The target is a hydrogenase maturation protease from a Deltaproteobacteria bacterium.

Target sequence: MPQKNVIILGVGNLILKDEGVGVHVVKEMENRELPPGVEVIDGGTATMDLLSIIHESEKIIVIDALTSGGQPGTIYRCLPEELMDAPERPLSLHQVDLLDVLLMARQLGGHVSVVIIGVEPKEISCGMELTPEVKAAVPKVIKAIFKELKGMGYA

Starting minibinder, 63 residues long: DKLARMYFLYLRFHDRVKAGLVTQEEAEAVVEELRRGADGYLSYIIHRSAVSLARKYGFRINN

Predicted complex (target, then binder):
Amino acid sequence: MPQKNVIILGVGNLILKDEGVGVHVVKEMENRELPPGVEVIDGGTATMDLLSIIHESEKIIVIDALTSGGQPGTIYRCLPEELMDAPERPLSLHQVDLLDVLLMARQLGGHVSVVIIGVEPKEISCGMELTPEVKAAVPKVIKAIFKELKGMGYA
Amino acid sequence: DKLARMYFLYLRFHDRVKAGLVTQEEAEAVVEELRRGADGYLSYIIHRSAVSLARKYGFRINN
Repeated sequence: MPQKNVIILGVGNLILKDEGVGVHVVKEMENRELPPGVEVIDGGTATMDLLSIIHESEKIIVIDALTSGGQPGTIYRCLPEELMDAPERPLSLHQVDLLDVLLMARQLGGHVSVVIIGVEPKEISCGMELTPEVKAAVPKVIKAIFKELKGMGYA
Repeated sequence: DKLARMYFLYLRFHDRVKAGLVTQEEAEAVVEELRRGADGYLSYIIHRSAVSLARKYGFRINN
């Protein structure tokens, strides 16, 4: 019976407009009823908490801005390995940090399952607000998160 | 090899801290051992993760 700690981890920089989308999503989810065993975490850009989260969790759904050539607001679902195998995709510093820490943990015997739900940004510049295209993606990302939870037996 | 030892030291520390089994002296010793080993990006992250964990649980960590 999988009573699992599933962490929905929103990452990104709130002061760089669309780079904060992961944090905006988890802030919105704090207003929602979540299945037992599911938690949301505002991870910001802090790498120092990642090891604790990886160690405590059986599954992590990471929400982040991902530049992959789509229209702003496009939603992607990928595994960490797929990001590492796409050399043409630019990665932010926090994305490199996340991938490196996840790889280390898995190589050293960790069993955490990770999926990344990304949103194509329009603007990554100084500002606290999402662009309209990325803001419109937020409720769609939340639906994708609940779809992941349903596929794992949580909803 | 060294990275693996540091990682497992962190995991043991993490579990013992969460279980309330760590003294101030033990926390200082673990963090210092990780600090001494931190010579690259991932080993630095392990050290800083231990500092962050220790401070969350009320330990005094000066380095």

Every structure and binding outcome here is a computational prediction, and none has been measured.

Would changing the binder's alanine 4 to tryptophan, leucine 11 to serine and arginine 48 to leucine weaken binding relative to the starting design, our baseline? Yes, predicted binding is far weaker. In the baseline, Ala4 grazes the target's Leu108, Leu11 rests against its His55, and Arg48 lies against its Met48. The variant cannot be placed reliably, so the added bulk at 4 and the shorter side chain at 11 are only suspects.

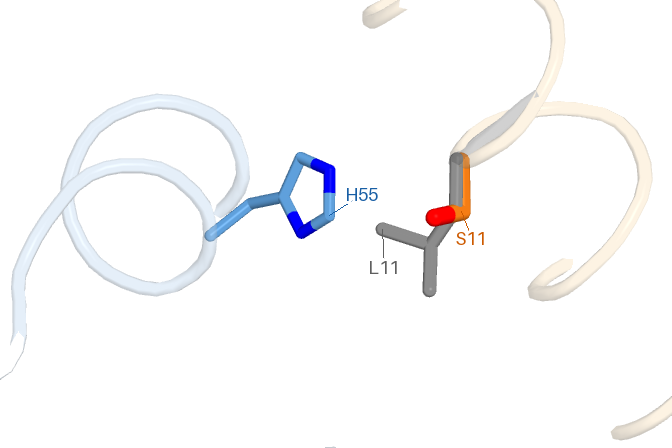
Leucine 11 to serine beside target His55, overlaid on the baseline pose, with the old side chain gray, the new one orange and the target's residues blue. Here and below, any dashes link polar atoms that lie close in one sampled model; the description keeps to bonds found in a majority of the models.

Is serine 52 to tryptophan an improvement over the baseline? No, it is predicted to be a large step backward. The binder's Ser52, on helix 3, hydrogen bonds to target Asp49. Tryptophan trades that bond for packing against the target's Met48 and Asp49, an exchange that does not by itself explain so large a drop.

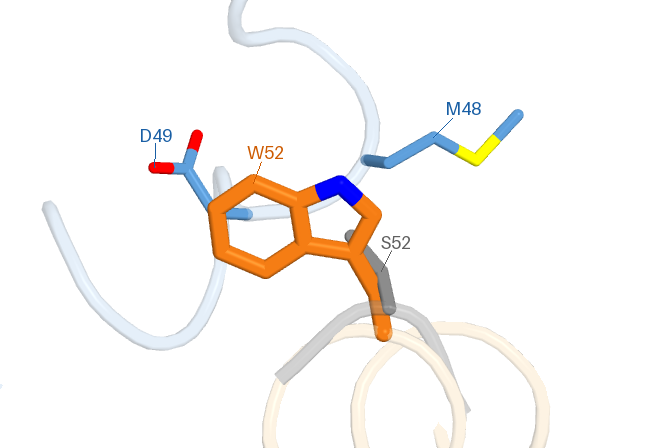
Serine 52 to tryptophan, with target Met48 and Asp49.

Does changing tyrosine 10 to phenylalanine, leucine 11 to methionine and lysine 56 to threonine affect binding? It seems to: modelled binding weakens sharply. The binder's Tyr10 touches target Leu51 and hydrogen bonds to the backbone of target Ser52, Leu11 meets target His55, and Lys56 has no steady partner. Phenylalanine lacks the hydroxyl for that bond, which may matter, but there is no trustworthy pose to check and any of the substitutions could contribute.

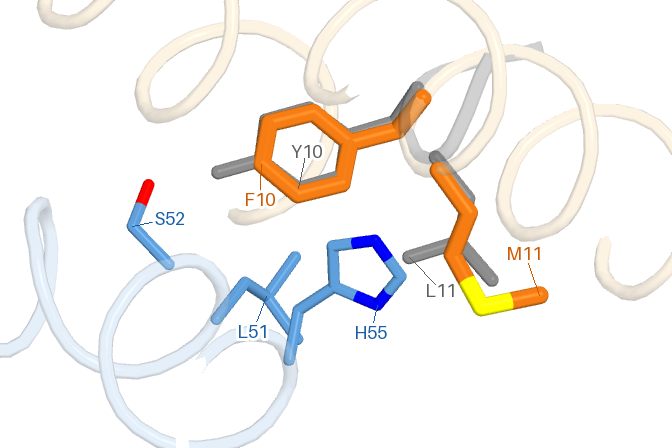
Tyrosine 10 to phenylalanine and leucine 11 to methionine, with target Leu51, Ser52 and His55.

Would a design with tyrosine 41 changed to arginine bind less well than the baseline? No, it is predicted to bind better, and it becomes the new baseline. Tyr41, on helix 3, leans on target Asp97 and hydrogen bonds to it. Arginine forms salt bridges with both Asp97 and Asp100, so its positive charge probably suits this acidic patch. Elsewhere, the binder's Tyr7 picks up target Leu51, and its Ile45 reaches target Asp97 and Val101.

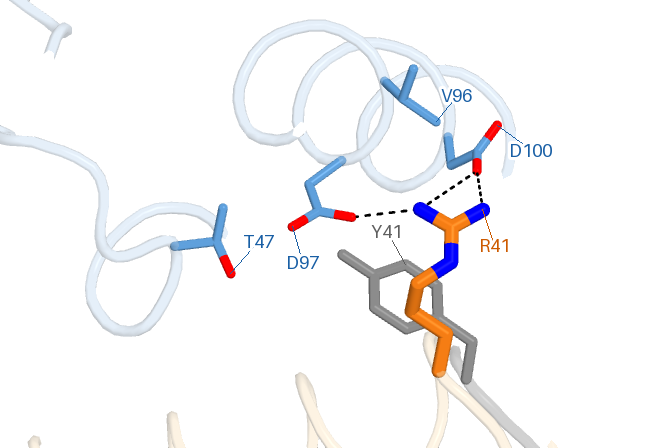
Tyrosine 41 to arginine, with target Thr47, Val96, Asp97 and Asp100.

Do alanine 4 to methionine, phenylalanine 8 to arginine and isoleucine 45 to leucine improve on that? Yes, the prediction improves, and all three carry forward. Where Ala4 touches only target Leu108, the longer methionine also reaches Met104 and Gln107. Arg8 keeps the phenylalanine's contact with Leu108, while Leu45 stays on target Asp97 and exchanges Val101 for Thr47 and Leu51.

Nearby, the binder's Tyr10 gains a hydrogen bond to target Ser52 as His14 loses one, and Leu42 leaves target Val101. Broader nonpolar coverage is a plausible reason for the gain, though no single substitution can claim it.

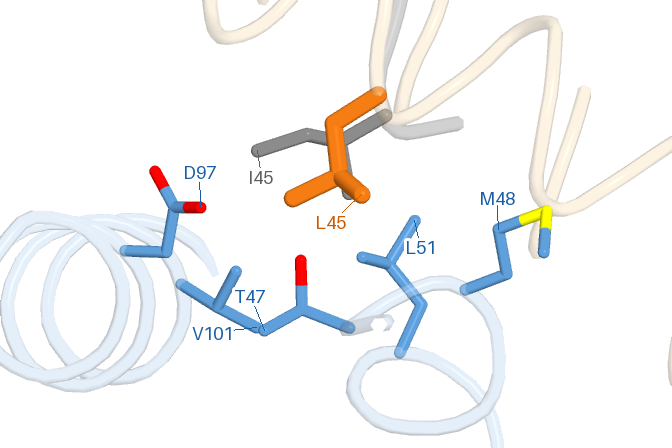
Isoleucine 45 to leucine, with target Thr47, Met48, Leu51, Asp97 and Val101.

Does binding change with arginine 48 to glutamate, serine 49 to alanine and serine 52 to tryptophan? It doesn't appear to in the prediction, so the baseline stays. Glu48 draws back from target Met48, Ala49 replaces a hydrogen bond to the Met48 backbone with packing against target Leu51, and Trp52 adds target Asp49 to the serine's contact with Met48. The hydrogen bond to target Ser52 passes from the binder's Tyr10 to His14, and Leu45 loses target Thr47. Gains and losses may cancel.

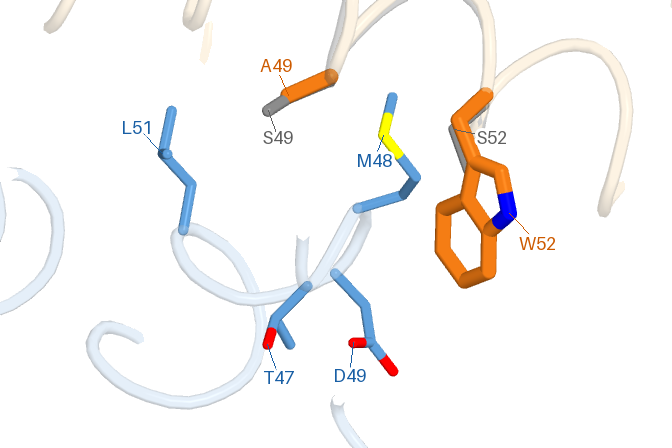
Serine 49 to alanine and serine 52 to tryptophan, with target Thr47, Met48, Asp49 and Leu51.

Would tyrosine 10 to aspartate, leucine 11 to glutamate and leucine 42 to isoleucine loosen the binder's hold? Yes, computed binding is much weaker, with no dependable pose. In the baseline, Tyr10 meets the target's Leu51 and Ser52, Leu11 its His55, and Leu42 its Asp100. Two new carboxylates plausibly make poor replacements for packing side chains, especially facing an already acidic surface.

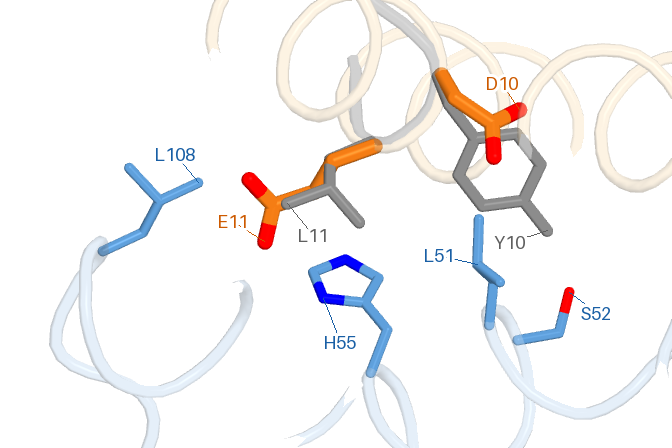
Tyrosine 10 to aspartate and leucine 11 to glutamate, overlaid on the baseline pose, with target Leu51, Ser52, His55 and Leu108.

Is the design with arginine 48 to glutamate, serine 52 to tryptophan and asparagine 63 to glutamine an improvement? Yes, it is predicted to bind better and takes over as the baseline. Trp52 keeps the serine's contact with target Met48 and adds a hydrogen bond to target Asp49, while the binder's His14 regains its bond to target Ser52. Glu48 only brushes Met48, and position 63, in a loop, has no steady contact before or after.

An indole offers both a broad face and a hydrogen bond donor, which may suit this spot. Yet the same tryptophan lacks that bond and fares badly in the starting design, so its value seems to depend on its surroundings.

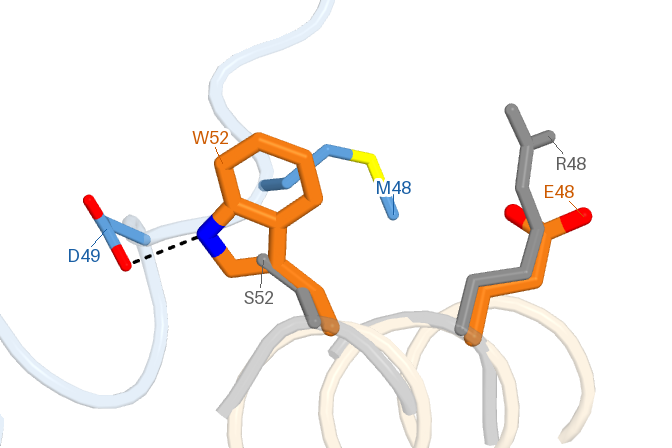
Serine 52 to tryptophan and arginine 48 to glutamate, with target Met48 and Asp49.

Do tyrosine 7 to tryptophan, lysine 18 to tyrosine and isoleucine 46 to leucine make a difference? They seem to: predicted binding falls steeply. The baseline's Tyr7 nestles among the target's Leu51, Met104, Ala105 and Leu108, Ile46 shares Leu51 and Met104, and Lys18 forms a salt bridge with target Glu56. Reshaping that hydrophobic cluster and removing the charge could both hurt, but the new contacts are too uncertain to read.

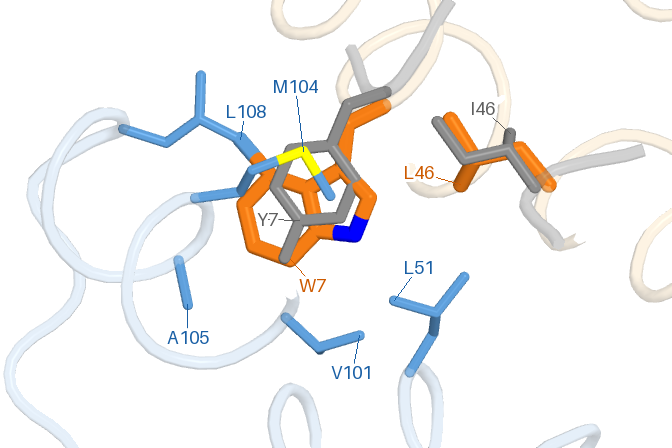
Tyrosine 7 to tryptophan and isoleucine 46 to leucine, with target Leu51, Val101, Met104, Ala105 and Leu108.

Would the binder do less well with leucine 3 to tryptophan, methionine 4 to alanine and tryptophan 52 to lysine? Yes, it is expected to bind far less well. Trp3 keeps target Met104 and adds Gln107, but Ala4 gives up both and hardly reaches Leu108. Lys52 loses the hydrogen bond to target Asp49 and most of the contact with Met48, and Lys18 stops packing against target Glu56. Thinner packing on both helices probably outweighs the added contact.

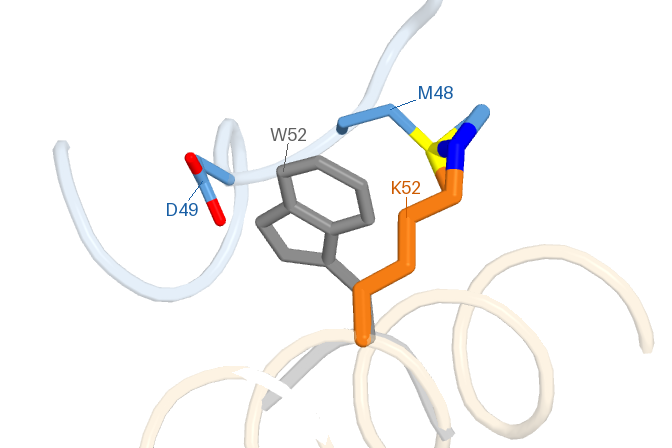
Tryptophan 52 to lysine, with target Met48 and Asp49.

Is it an improvement to change tyrosine 7 to leucine, glutamate 48 to aspartate and lysine 56 to asparagine? No, the prediction is far worse and offers no reliable pose. Leucine may be too small to span the hydrophobic patch under Tyr7, and asparagine cannot keep the salt bridge that the binder's Lys56 now makes with target Asp49. Glu48, which just skims target Met48, has little contact to lose.

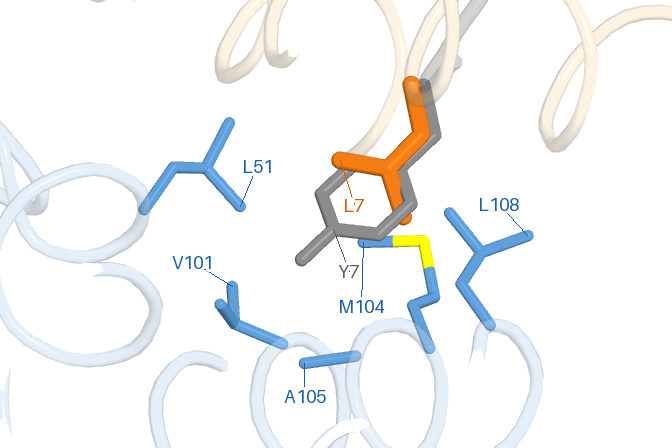
Tyrosine 7 to leucine, with target Leu51, Val101, Met104, Ala105 and Leu108.

Does leucine 42 to tyrosine affect binding? It seems to: modelled binding weakens greatly. Either side chain lies against the target's Asp100 and Met104, but with tyrosine the binder's Leu3 and Met4 both lose Met104, and Met4 also loses Gln107. The larger ring on helix 3 may pry the start of helix 1 off the target. New packing by Leu45 on target Val101 and Trp52 on target Asp49 does not make up for it.

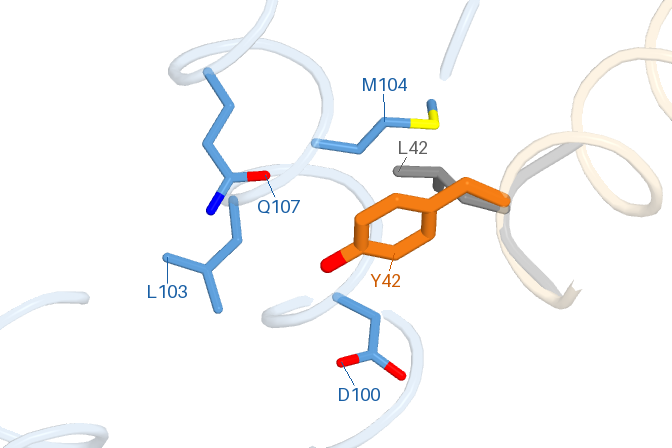
Leucine 42 to tyrosine, with the old binder overlaid on the new pose beside target Asp100, Leu103, Met104 and Gln107.

Would returning glutamate 48 to arginine weaken binding? No, it is predicted to bind about as well, and the baseline keeps glutamate. Both residues make only glancing contact with target Met48, although the binder's His14 loses its hydrogen bond to target Ser52. Tolerance of a full charge reversal suggests that Glu48 contributes little to the earlier gain.

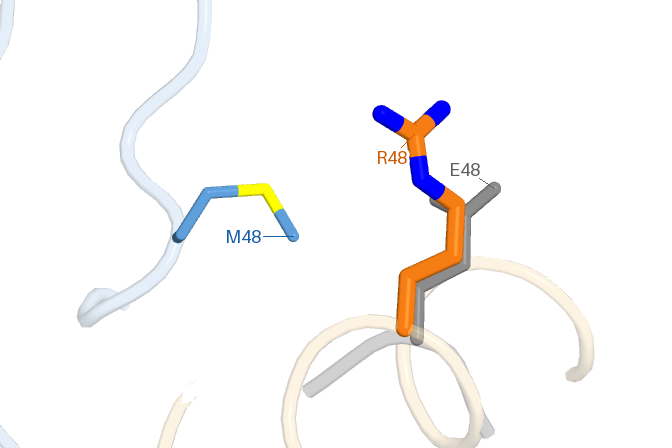
Glutamate 48 to arginine, with target Met48.

Is aspartate 15 to asparagine a step forward? No, it is a large predicted step backward. Asp15, on helix 1, sits against target His55 and hydrogen bonds to it, whereas the asparagine variant finds no convincing placement. The two side chains are nearly the same size, so the likely difference is the carboxylate, a charged and stronger hydrogen bond acceptor for the histidine.

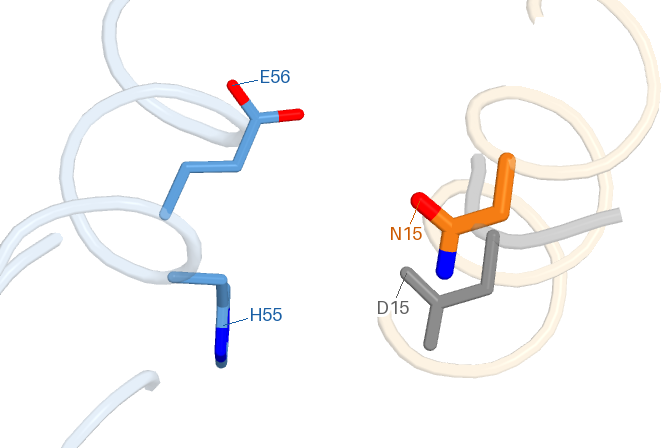
Aspartate 15 to asparagine, with target His55 and Glu56.

Does tryptophan 52 to phenylalanine alter binding? Not appreciably in the prediction, and tryptophan stays. Phenylalanine rests against the target's Met48 and Asp49 without the indole's hydrogen bond, and the binder's His14 loses its bond to target Ser52. In this setting, aromatic packing appears to be enough.

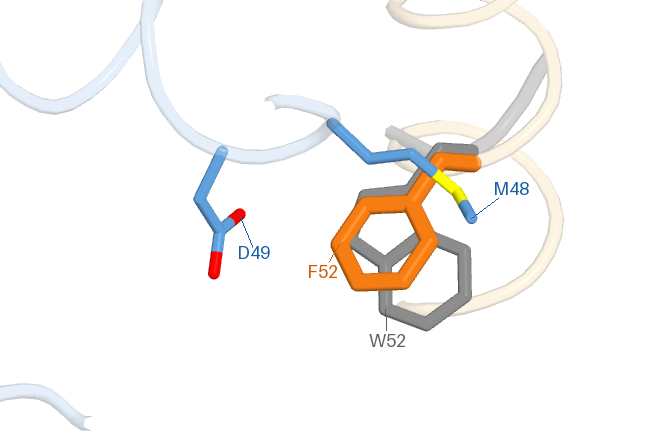
Tryptophan 52 to phenylalanine, with target Met48 and Asp49.

Would aspartate 15 to asparagine, lysine 18 to proline and arginine 41 to asparagine give a weaker binder? Yes, computed binding is far weaker and the pose is uncertain. Asn15, opposite target His55, is already costly alone. The other substitutions remove the charges that pair with target Glu56 and Asp97, and proline may also distort helix 1.

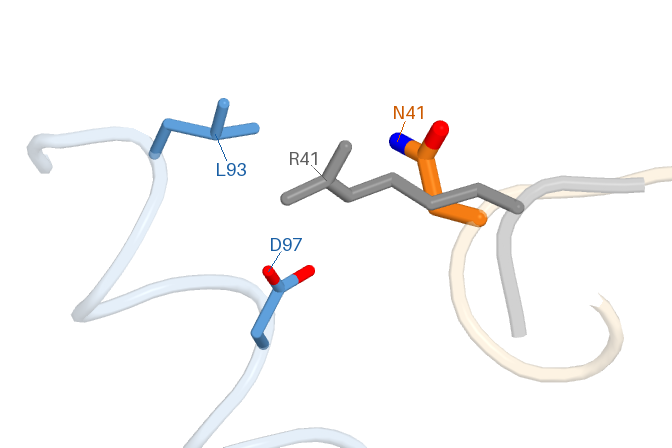
Arginine 41 to asparagine, with target Leu93 and Asp97.

Is arginine 8 to lysine better than the baseline? No, it is predicted to be on par, so arginine remains. Both lean on target Leu108, presumably through their hydrocarbon stems, which would leave the exact charged tip unimportant.

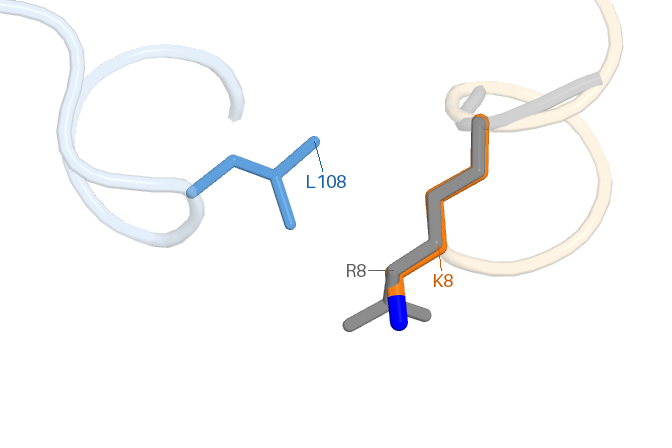
Arginine 8 to lysine, with target Leu108.

Do tyrosine 7 to tryptophan, aspartate 15 to leucine and arginine 41 to proline affect binding? They seem to: predicted binding drops heavily. Together they enlarge the ring facing the target's hydrophobic patch and remove the polar partners of its His55 and Asp97. Without a credible pose, their effects cannot be separated.

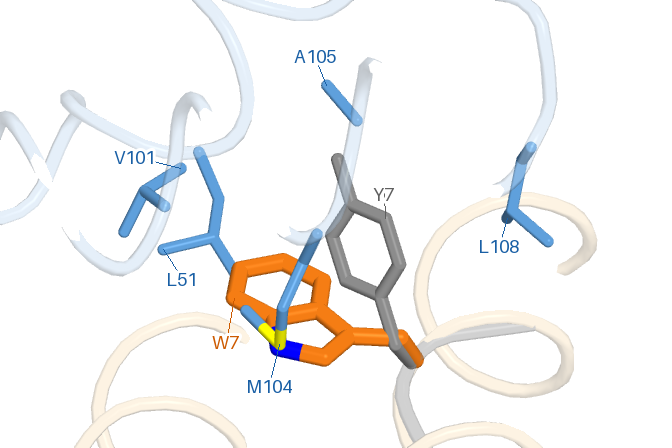
Tyrosine 7 to tryptophan, overlaid on the baseline pose, with target Leu51, Val101, Met104, Ala105 and Leu108.

The best design overall is predicted to bind far better than the start. It carries alanine 4 to methionine, phenylalanine 8 to arginine, tyrosine 41 to arginine, isoleucine 45 to leucine, arginine 48 to glutamate, serine 52 to tryptophan and asparagine 63 to glutamine.

Final sequence: DKLMRMYRLYLRFHDRVKAGLVTQEEAEAVVEELRRGADGRLSYLIHESAVWLARKYGFRINQ

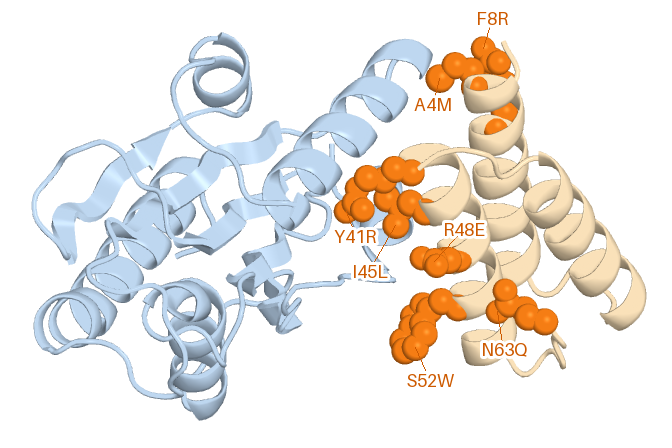
The final complex, with the target pale blue, the binder pale orange and the side chains that differ from the start as orange spheres.

The predictions favor a binder that covers the target's Leu51, Met104 and Leu108 with well-fitted, largely nonpolar side chains: Leu3, Met4, Tyr7 and Tyr10 on helix 1, and Leu42, Leu45 and Ile46 on helix 3. Around that core, they favor Asp15 and Leu11 against target His55, and positive charges facing the target's acids, with Arg41 at Asp97, Lys18 at Glu56 and Lys56 at Asp49. Single substitutions support Arg41, Asp15 and Leu42 most directly, while the rest are inferred from contacts and combined changes.

In the final binder, position 52 accepts tryptophan or phenylalanine against target Met48, position 8 arginine or lysine, and position 48 either charge. The predictions argue against neutralizing Asp15 or putting a bulky ring at 42 and, less directly, against resizing Tyr7, shrinking Met4 or placing acids at 10 and 11.